Biochemist: Which surface of the target, a BrnT family toxin from Sphaerochaeta, does this antibody Fv cover?

Target: MYTWDPEKSKKNKKKHGFSFEDIADVFDDPNLLDWADWEHSTLEETRYQCIGRHGIYLVIMIAYTDRNGVIRIISAREASPREKKAYYEYEEKRR

Starting design: VH: EVQLVESGAEVVKPGASVKMSCKASGYTLTFQPMHWIKQTPGQGLEWIGAIDMVFDDISYTQKFKVKATLTSDKSSSTAYMQLSSLTSEDSAVYFCAREDFEDPYLGIYWGQGTSVTVSS VL: DIVMTQSPASLTVSLGQRATISCRASKSLIYKGNNYLHWYQQRPGQPPKLLIYLASNLESGVPARFNGSGSGTDFTLNIHPVEEEDAATYYCQHMDDDSGTFGSGTKLEIK

The two are predicted to dock like this:
């Protein structure tokens, strides 16, 4: 289950070229690489980042929170060259 | 707002090594790459390199590939830089700077600087 | 490597006047439609502070009297009207995967 601030999704589309709805399928990537930022999480929200594919050609970075299984997308962008390299290396190891 | 806290000033002898730290504090979304920058009086700012604490990716400017070693401790969100074989040319203020999630390769958050004085 | 040429090296401006600082890159800084050129302010005894990112975007909390413009290889930082607290050194900067490059800096003094 996914949620987001509609105004942040609109700003994300203006800045990065896609809305949060456009890339929510990244969470279905079987090779999703994610990590928790528990040191910077609040008592109310655990913060995470992930990197995964949207379709064949796009690799997306997502910043999000998880509260009781509800994922709130905060920001999303195309992965940088450095981040794509890391994802491709991870993906290759899982073959 | 993210705050970066660097380790304290160092006075060291030529030929020695020094290791400095940069720890993120406060609220942050990400473990974005940590950059290191040298500032000498009269010569301005020089980029040394960057370390990505999540993906263990390290880059250096050619000038610093032998001089500097970047490491990190993911559990404490701390980045480290070691300078080796110190000479008077290494006397400088060394800044750490962190990227923001929204814009890779853009240093937004800066530490206060670590002063290194190499004195015989 | 990219060479960043910044001019002037220093300037003195009266309160309320305009300060203009130039930065020229040895090659185009455009990547995927954005100019990867940033402006930093460094006041004496402080770390650099981001003012302008991607050539023309004002960082949050930065006064509107700061304005960045330019594209490709030629970029300008304008400060108008100049305030007393603007006495600082200003740097342009470009960064990519393998390196970062700062301009040589421009020291602004207020008279």
């Amino acid at each position: 289950m996914y949620t987001w601030d509609p105004e942040k999704s609109k700003k994300n589309k203006k800045k990065h070229g896609f809305s949060f709805e456009d890339i929510a399928d990244v969470f279905d990537d079987p090779n999703l690489l994610d990590w928790a930022d528990w040191e910077h999480s609040t008592l109310e929200e655990t913060r995470y980042q992930c990197i995964g594919r949207h379709g064949i050609y796009l690799v997306i970075m997502i910043a999000y929170t998880d509260r009781n299984g509800v994922i709130r997308i905060i920001s999303a962008r195309e992965a940088s060259p450095r981040e794509k390299k890391a994802y491709y290396e991870y993906e290759e190891k899982r073959r | 707002e993210v705050q970066l806290v660097e380790s304290g000033a160092e006075v060291v002898k030529p030929g020695a090594s020094v290791k400095m730290s940069c720890k993120a504090s406060g609220y942050t979304l990400t473990f974005q790459p940590m950059h290191w920058i040298k500032q000498t009086p009269g010569q301005g700012l020089e980029w040394i390199g960057a370390i990505d604490m999540v993906f263990d990716d390290i880059s250096y400017t050619q000038k610093f590939k032998v001089k500097a070693t970047l490491t990190s401790d993911k559990s404490s969100s701390t980045a480290y830089m070691q300078l080796s074989s110190l000479t008077s040319e290494d006397s400088a203020v060394y800044f750490c700077a962190r990227e923001d999630f929204e814009d890779p390769y853009l240093g937004i958050y800066w530490g206060q600087g670590t002063s290194v004085t190499v004195s015989s | 490597d990219i060479v960043m040429t910044q001019s002037p090296a220093s300037l003195t401006v009266s309160l309320g006047q305009r300060a203009t600082i130039s930065c020229r890159a040895s090659k185009s800084l455009i990547y995927k439609g954005n100019n990867y050129l940033h402006w930093y302010q460094q006041r004496p005894g402080q770390p650099p502070k981001l003012l302008i990112y991607l050539a023309s975007n004002l960082e949050s909390g930065v006064p509107a009297r700061f304005n960045g413009s330019g594209s490709g290889t030629d970029f300008t930082l304008n400060i108008h009207p100049v305030e007393e607290e603007d006495a600082a050194t200003y740097y342009c900067q470009h960064m990519d995967d393998d390196s970062g490059t700062f301009g040589s800096g421009t020291k602004l003094e207020i008279k």

Structural biologist: A patch of β-strands and the helices and loops around it. Numbering runs sequentially along each chain. Heavy F101 lies against the target's strands, heavy F31, V54 and F55 gather around target W35, and acidic heavy-chain residues reach target K15, H16 and R82. The light chain meets the region around target P81. All structures and binding effects here are computed, not measured.

Biochemist: Up, down or flat: how do heavy T28H, F31N and F101Y together affect predicted binding?

Structural biologist: Down, a long way. Heavy T28 has no consistent contact, but F31 rests on target W35 and D37, and F101 on Q49, M61, I62, A63, S75 and R77. The mutant cannot be placed reliably. Adding polarity at these greasy contacts may be costly, though the edits cannot be separated.

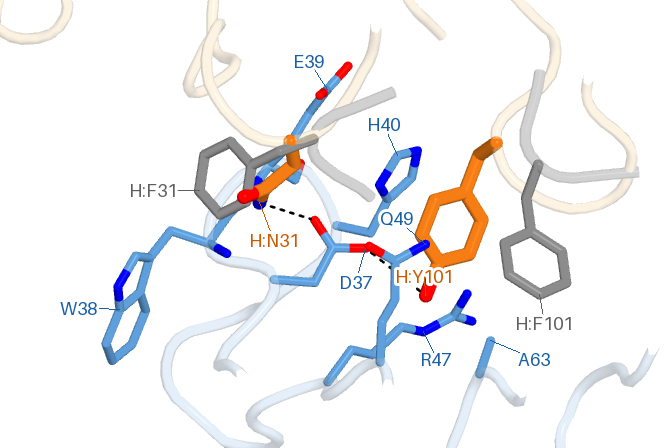
Heavy F101Y and F31N near target D37, Q49 and A63, with old side chains gray, new ones orange and target residues blue. Throughout, dashed lines are the polar contacts of just the one model drawn; the text counts only contacts that most of the models share.

Biochemist: Can the mutant with heavy Y27T, Q32Y and D52H out-bind the starting design?

Structural biologist: No, it is predicted to fall far short. Heavy Q32 only grazes target Q49, R77 and E83, and the other two make no regular contact. Yet no dependable binding mode emerges, which those sparse contacts do not explain.

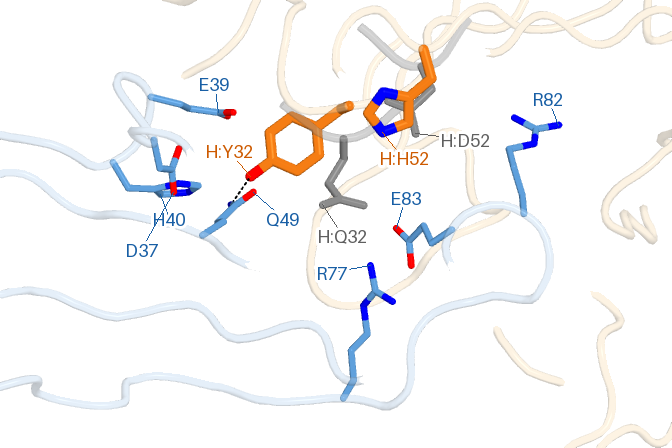
Heavy Q32Y and D52H with target Q49, R77, R82 and E83.

Biochemist: What happens to binding with heavy E102G alone?

Structural biologist: It is predicted to deteriorate sharply. This CDR-H3 glutamate hydrogen-bonds to target H16 and S75. Glycine has no side chain to do that and may also loosen the loop; the mutant's position on the target becomes uncertain.

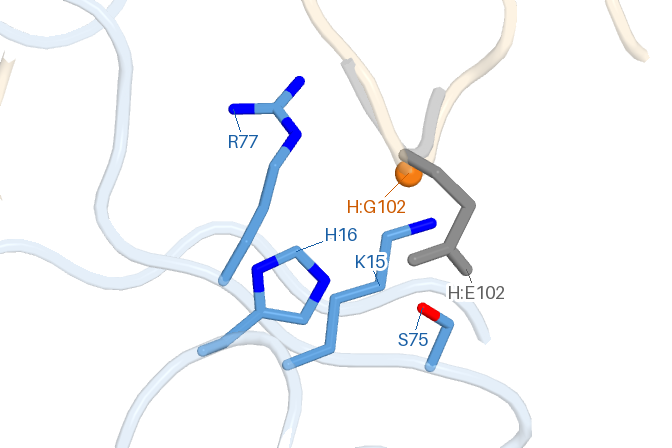
Heavy E102G with target K15, H16, S75 and R77.

Biochemist: By your best estimate, do heavy D52N, heavy F101L and light Y31K strengthen, weaken or preserve binding?

Structural biologist: They weaken it greatly, by this estimate, leaving no trustworthy arrangement. Heavy D52 has no stable partner and light Y31 just brushes target P81. I suspect leucine covers the strands less well than the ring of heavy F101, but that edit is not isolated.

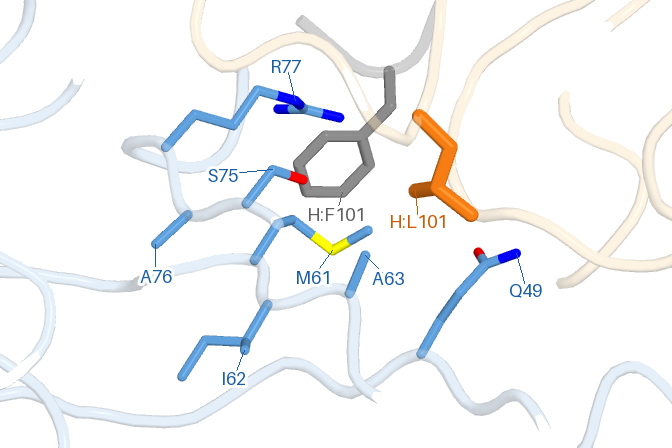
Heavy F101L with target Q49, M61, I62 and A63.

Biochemist: Is predicted binding up, down or flat with heavy E102D?

Structural biologist: Up, and this becomes the best design so far. Aspartate keeps the charge and the hydrogen bond to target S75, though not the one to H16. Elsewhere, heavy K23 gains a salt bridge to target E39, while the heavy G26 backbone and T30 hydrogen-bond to target H40 and D37. The shorter acid may let the heavy chain settle against that loop.

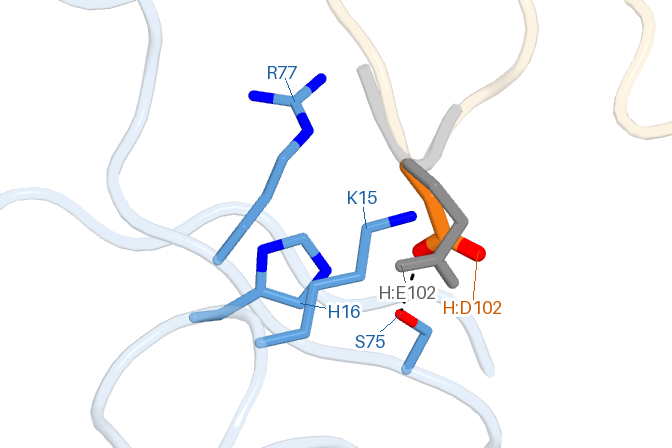
Heavy E102D with target K15, H16, S75 and R77.

Biochemist: Can adding heavy D100S, F101Y and Y105E beat that design?

Structural biologist: No, predicted binding is far poorer, with no credible placement. All three sit in CDR-H3. Heavy D100 has no lasting contact, but F101 gains a hydroxyl at a largely nonpolar site, and Y105 loses the ring that lies on target S80 and P81. Any of them could contribute.

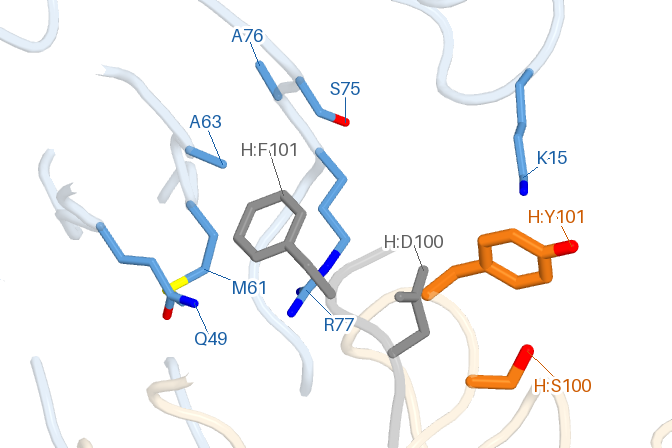
Heavy F101Y and D100S, laid onto the earlier design's pose, with target K15, Q49, M61 and R77.

Biochemist: What happens when the binder carries heavy F31S?

Structural biologist: Binding probably deteriorates, by the prediction. In CDR-H1, serine trades packing against target W35, A36 and D37 for a hydrogen bond to Q49. The heavy K23 and T30 links disappear, and heavy D52 and E99 replace D57 as salt-bridge partners of target R82. The new polar contacts apparently do not repay the loss of hydrophobic cover.

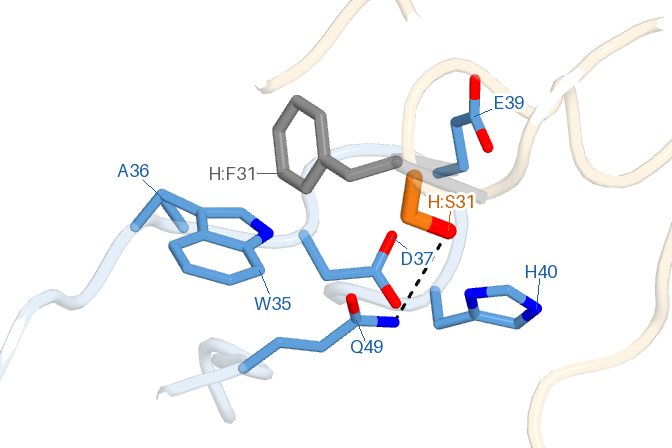
Heavy F31S with target W35, A36, D37 and Q49.

Biochemist: What is your estimate for heavy D52F, D57E and D103Q: stronger, weaker or preserved binding?

Structural biologist: Weaker, by this estimate. Heavy F52 gains packing on target R82 and E83, but position 57 loses its salt bridge to R82 and puts its acid near target E89. Heavy Q103 gives up the salt bridge to target K15. The binder also shifts, taking heavy F55 off target W35. Poorer charge pairing may outweigh the added packing.

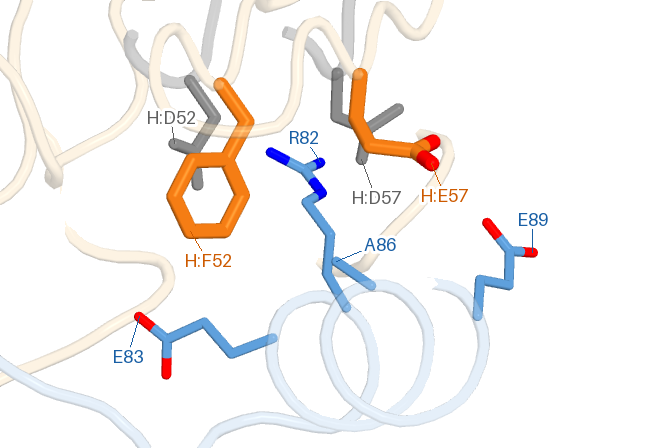
Heavy D57E and D52F with target R82, E83, A86 and E89.

Biochemist: Up, down or flat for heavy S59A?

Structural biologist: Flat, as predicted binding goes, so serine stays. Either residue at this CDR-H2 position only skims target R82, suggesting the hydroxyl adds little in this design.

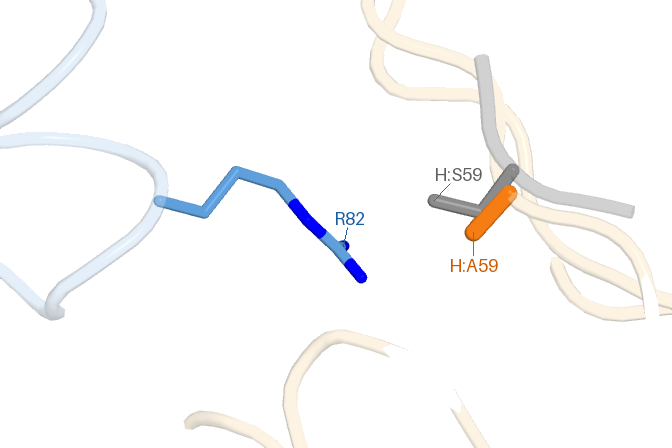
Heavy S59A with target R82.

Biochemist: Can heavy L29S, heavy F31L and light K32Y out-bind the best design so far?

Structural biologist: Yes, the prediction says they can, and all three carry forward. Heavy L29 hardly reaches target Q49 and A63, whereas serine hydrogen-bonds to D37. Heavy L31 keeps a hydrophobic side chain on target W35 and D37 and adds Q49. In CDR-L1, light K32 sits near the like charge of target K84; tyrosine packs against that lysine instead.

Light Y36 and D97 also settle on target P81, with D97 reaching K85, while the heavy K23, G26 and T30 links go. Each edit makes chemical sense, but the credit belongs to the set.

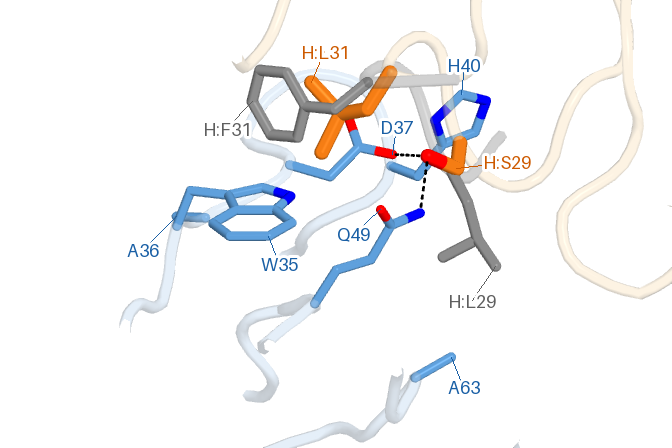
Heavy F31L and L29S with target W35, D37, Q49 and A63.

Biochemist: What happens to binding if heavy D57Y, F101H and P104N are added?

Structural biologist: It is expected to deteriorate badly, and the complex is too uncertain to read. The edits remove the acid paired with target R82, put a polar ring on the strands, and replace the proline lying against target R77 and S80. Their separate costs are unknown.

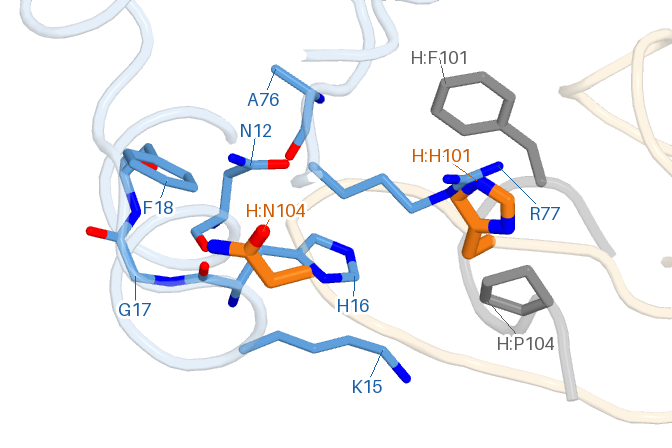
Heavy F101H and P104N, laid onto the earlier design's pose, with target K15, H16, A76 and R77.

Biochemist: Would you estimate that heavy Y27N, D57T and D102M strengthen, weaken or preserve binding?

Structural biologist: They weaken it severely, by this estimate. Heavy position 27 loses its backbone hydrogen bond to target H40, and T57 loses the salt bridge to R82. Heavy M102 still touches target H16 and S75, but packing replaces the hydrogen bonds. Removing both acids plausibly hurts beside these basic and polar residues.

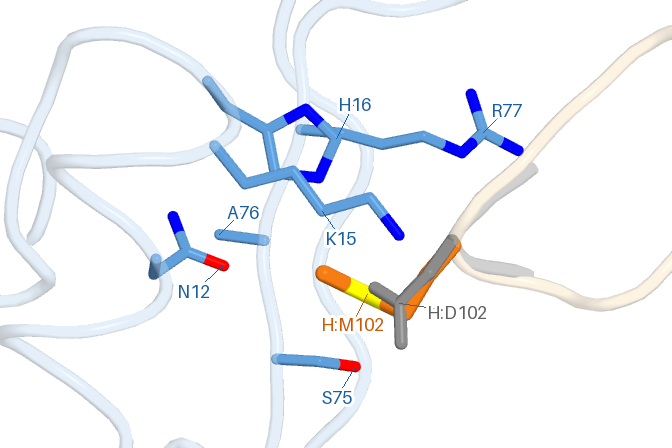
Heavy D102M with target K15, H16, S75 and R77.

Biochemist: Up, down or flat with heavy Y27W, L31R and F101Y?

Structural biologist: Far down in predicted binding, with no convincing placement. Heavy Y27's backbone bonds to target H40, L31 covers W35, and F101 covers the strands; the edits add bulk, charge and a hydroxyl, respectively. Every mutant with heavy F101Y fares this badly, although that edit always has company.

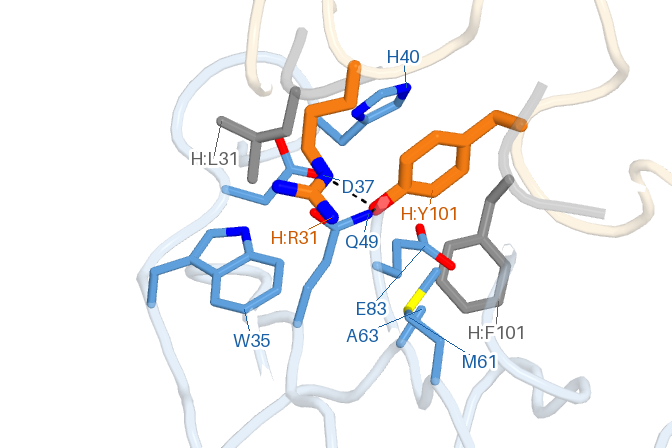
Heavy F101Y and L31R with target W35, D37, Q49 and M61.

Biochemist: Can light D97S out-bind the best design so far?

Structural biologist: No, it ties in the prediction and is not kept. Serine in CDR-L3 rests on target P81 and K85 as aspartate does, and neighboring light D98 gains a salt bridge to K85. The charge at 97 seems dispensable.

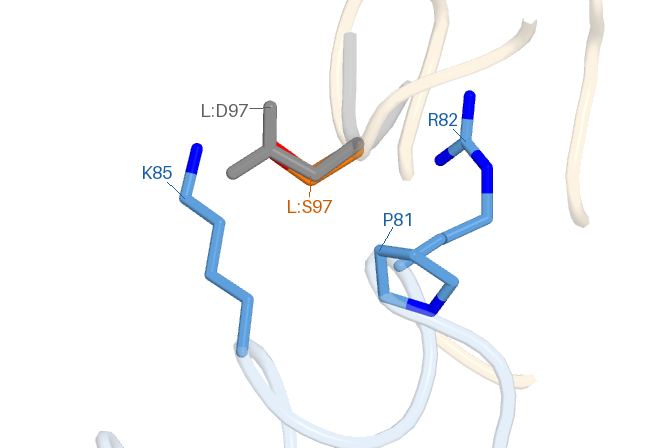
Light D97S with target P81, R82 and K85.

Biochemist: What happens with heavy F101H by itself?

Structural biologist: Predicted binding drops steeply. Phenylalanine lies across target Q49, M61, I62, A63 and S75, with its backbone hydrogen-bonded to R77. With histidine, the binder has no well-defined position. This edit alone is enough, suggesting that a smaller, polar ring cannot serve this largely hydrophobic site.

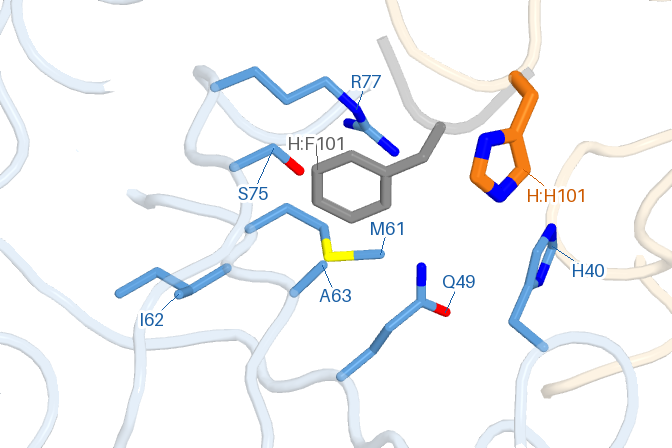
Heavy F101H with target Q49, M61, I62, A63 and S75.

Biochemist: And your estimate for heavy D102Q: does it strengthen, weaken or preserve binding?

Structural biologist: It weakens it greatly, by this estimate. Glutamine hydrogen-bonds to target H16 and S75, just as aspartate does in this design. But the binder shifts, pulling light Y32 off target K84, and light Y36 and D97 off P81. Since the longer glutamate also supports a modelled complex, I infer that the missing charge matters, perhaps because target K15 and R77 are nearby.

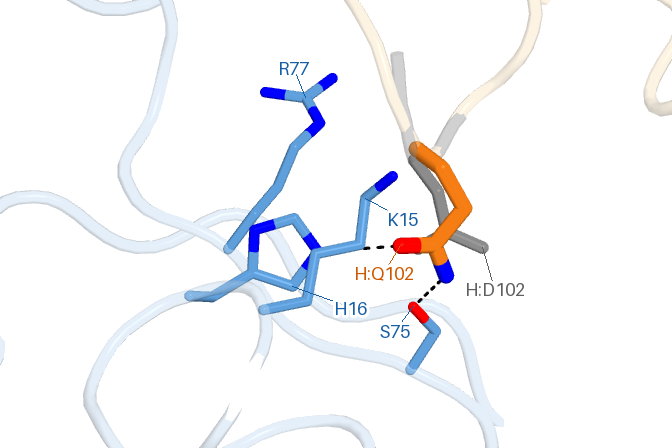
Heavy D102Q with target K15, H16, S75 and R77.

Biochemist: Which design is best overall?

Structural biologist: The one with heavy L29S, F31L and E102D plus light K32Y. It is predicted to bind far better than the start, with a confidently modelled interface.

Final design: VH: EVQLVESGAEVVKPGASVKMSCKASGYTSTLQPMHWIKQTPGQGLEWIGAIDMVFDDISYTQKFKVKATLTSDKSSSTAYMQLSSLTSEDSAVYFCAREDFDDPYLGIYWGQGTSVTVSS VL: DIVMTQSPASLTVSLGQRATISCRASKSLIYYGNNYLHWYQQRPGQPPKLLIYLASNLESGVPARFNGSGSGTDFTLNIHPVEEEDAATYYCQHMDDDSGTFGSGTKLEIK

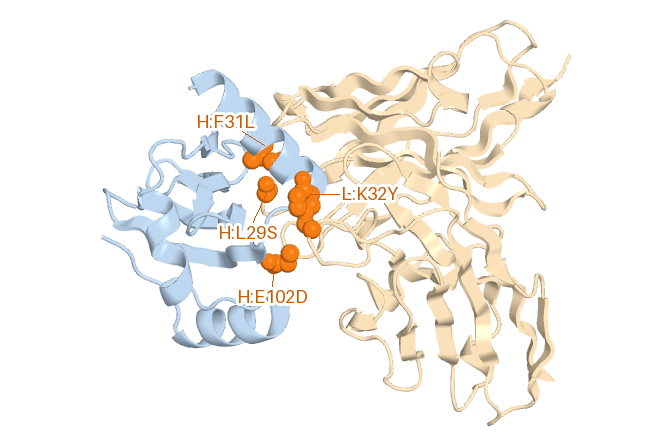
The whole final complex, with the target pale blue, the binder pale orange and side chains that differ from the start as orange spheres.

Biochemist: So what does this target want from a binder?

Structural biologist: The predictions favor phenylalanine at heavy 101, against the target's strands, and an acid at heavy 102, preferably aspartate, beside target H16 and S75. Around target W35 they favor hydrophobic side chains: leucine or phenylalanine at heavy 31, alongside V54 and F55.

The best design also keeps heavy D57 and D103 paired with target R82 and K15, and has heavy S29 bonded to target D37 and light Y32 against target K84. Support for these is less direct, since they change only in groups. Heavy 59 and light 97 each tolerate a small substitution.

The predictions argue against polar replacements at heavy 31 or 101, a neutral residue at heavy 102, and stripping away the acids that face the target's basic side chains.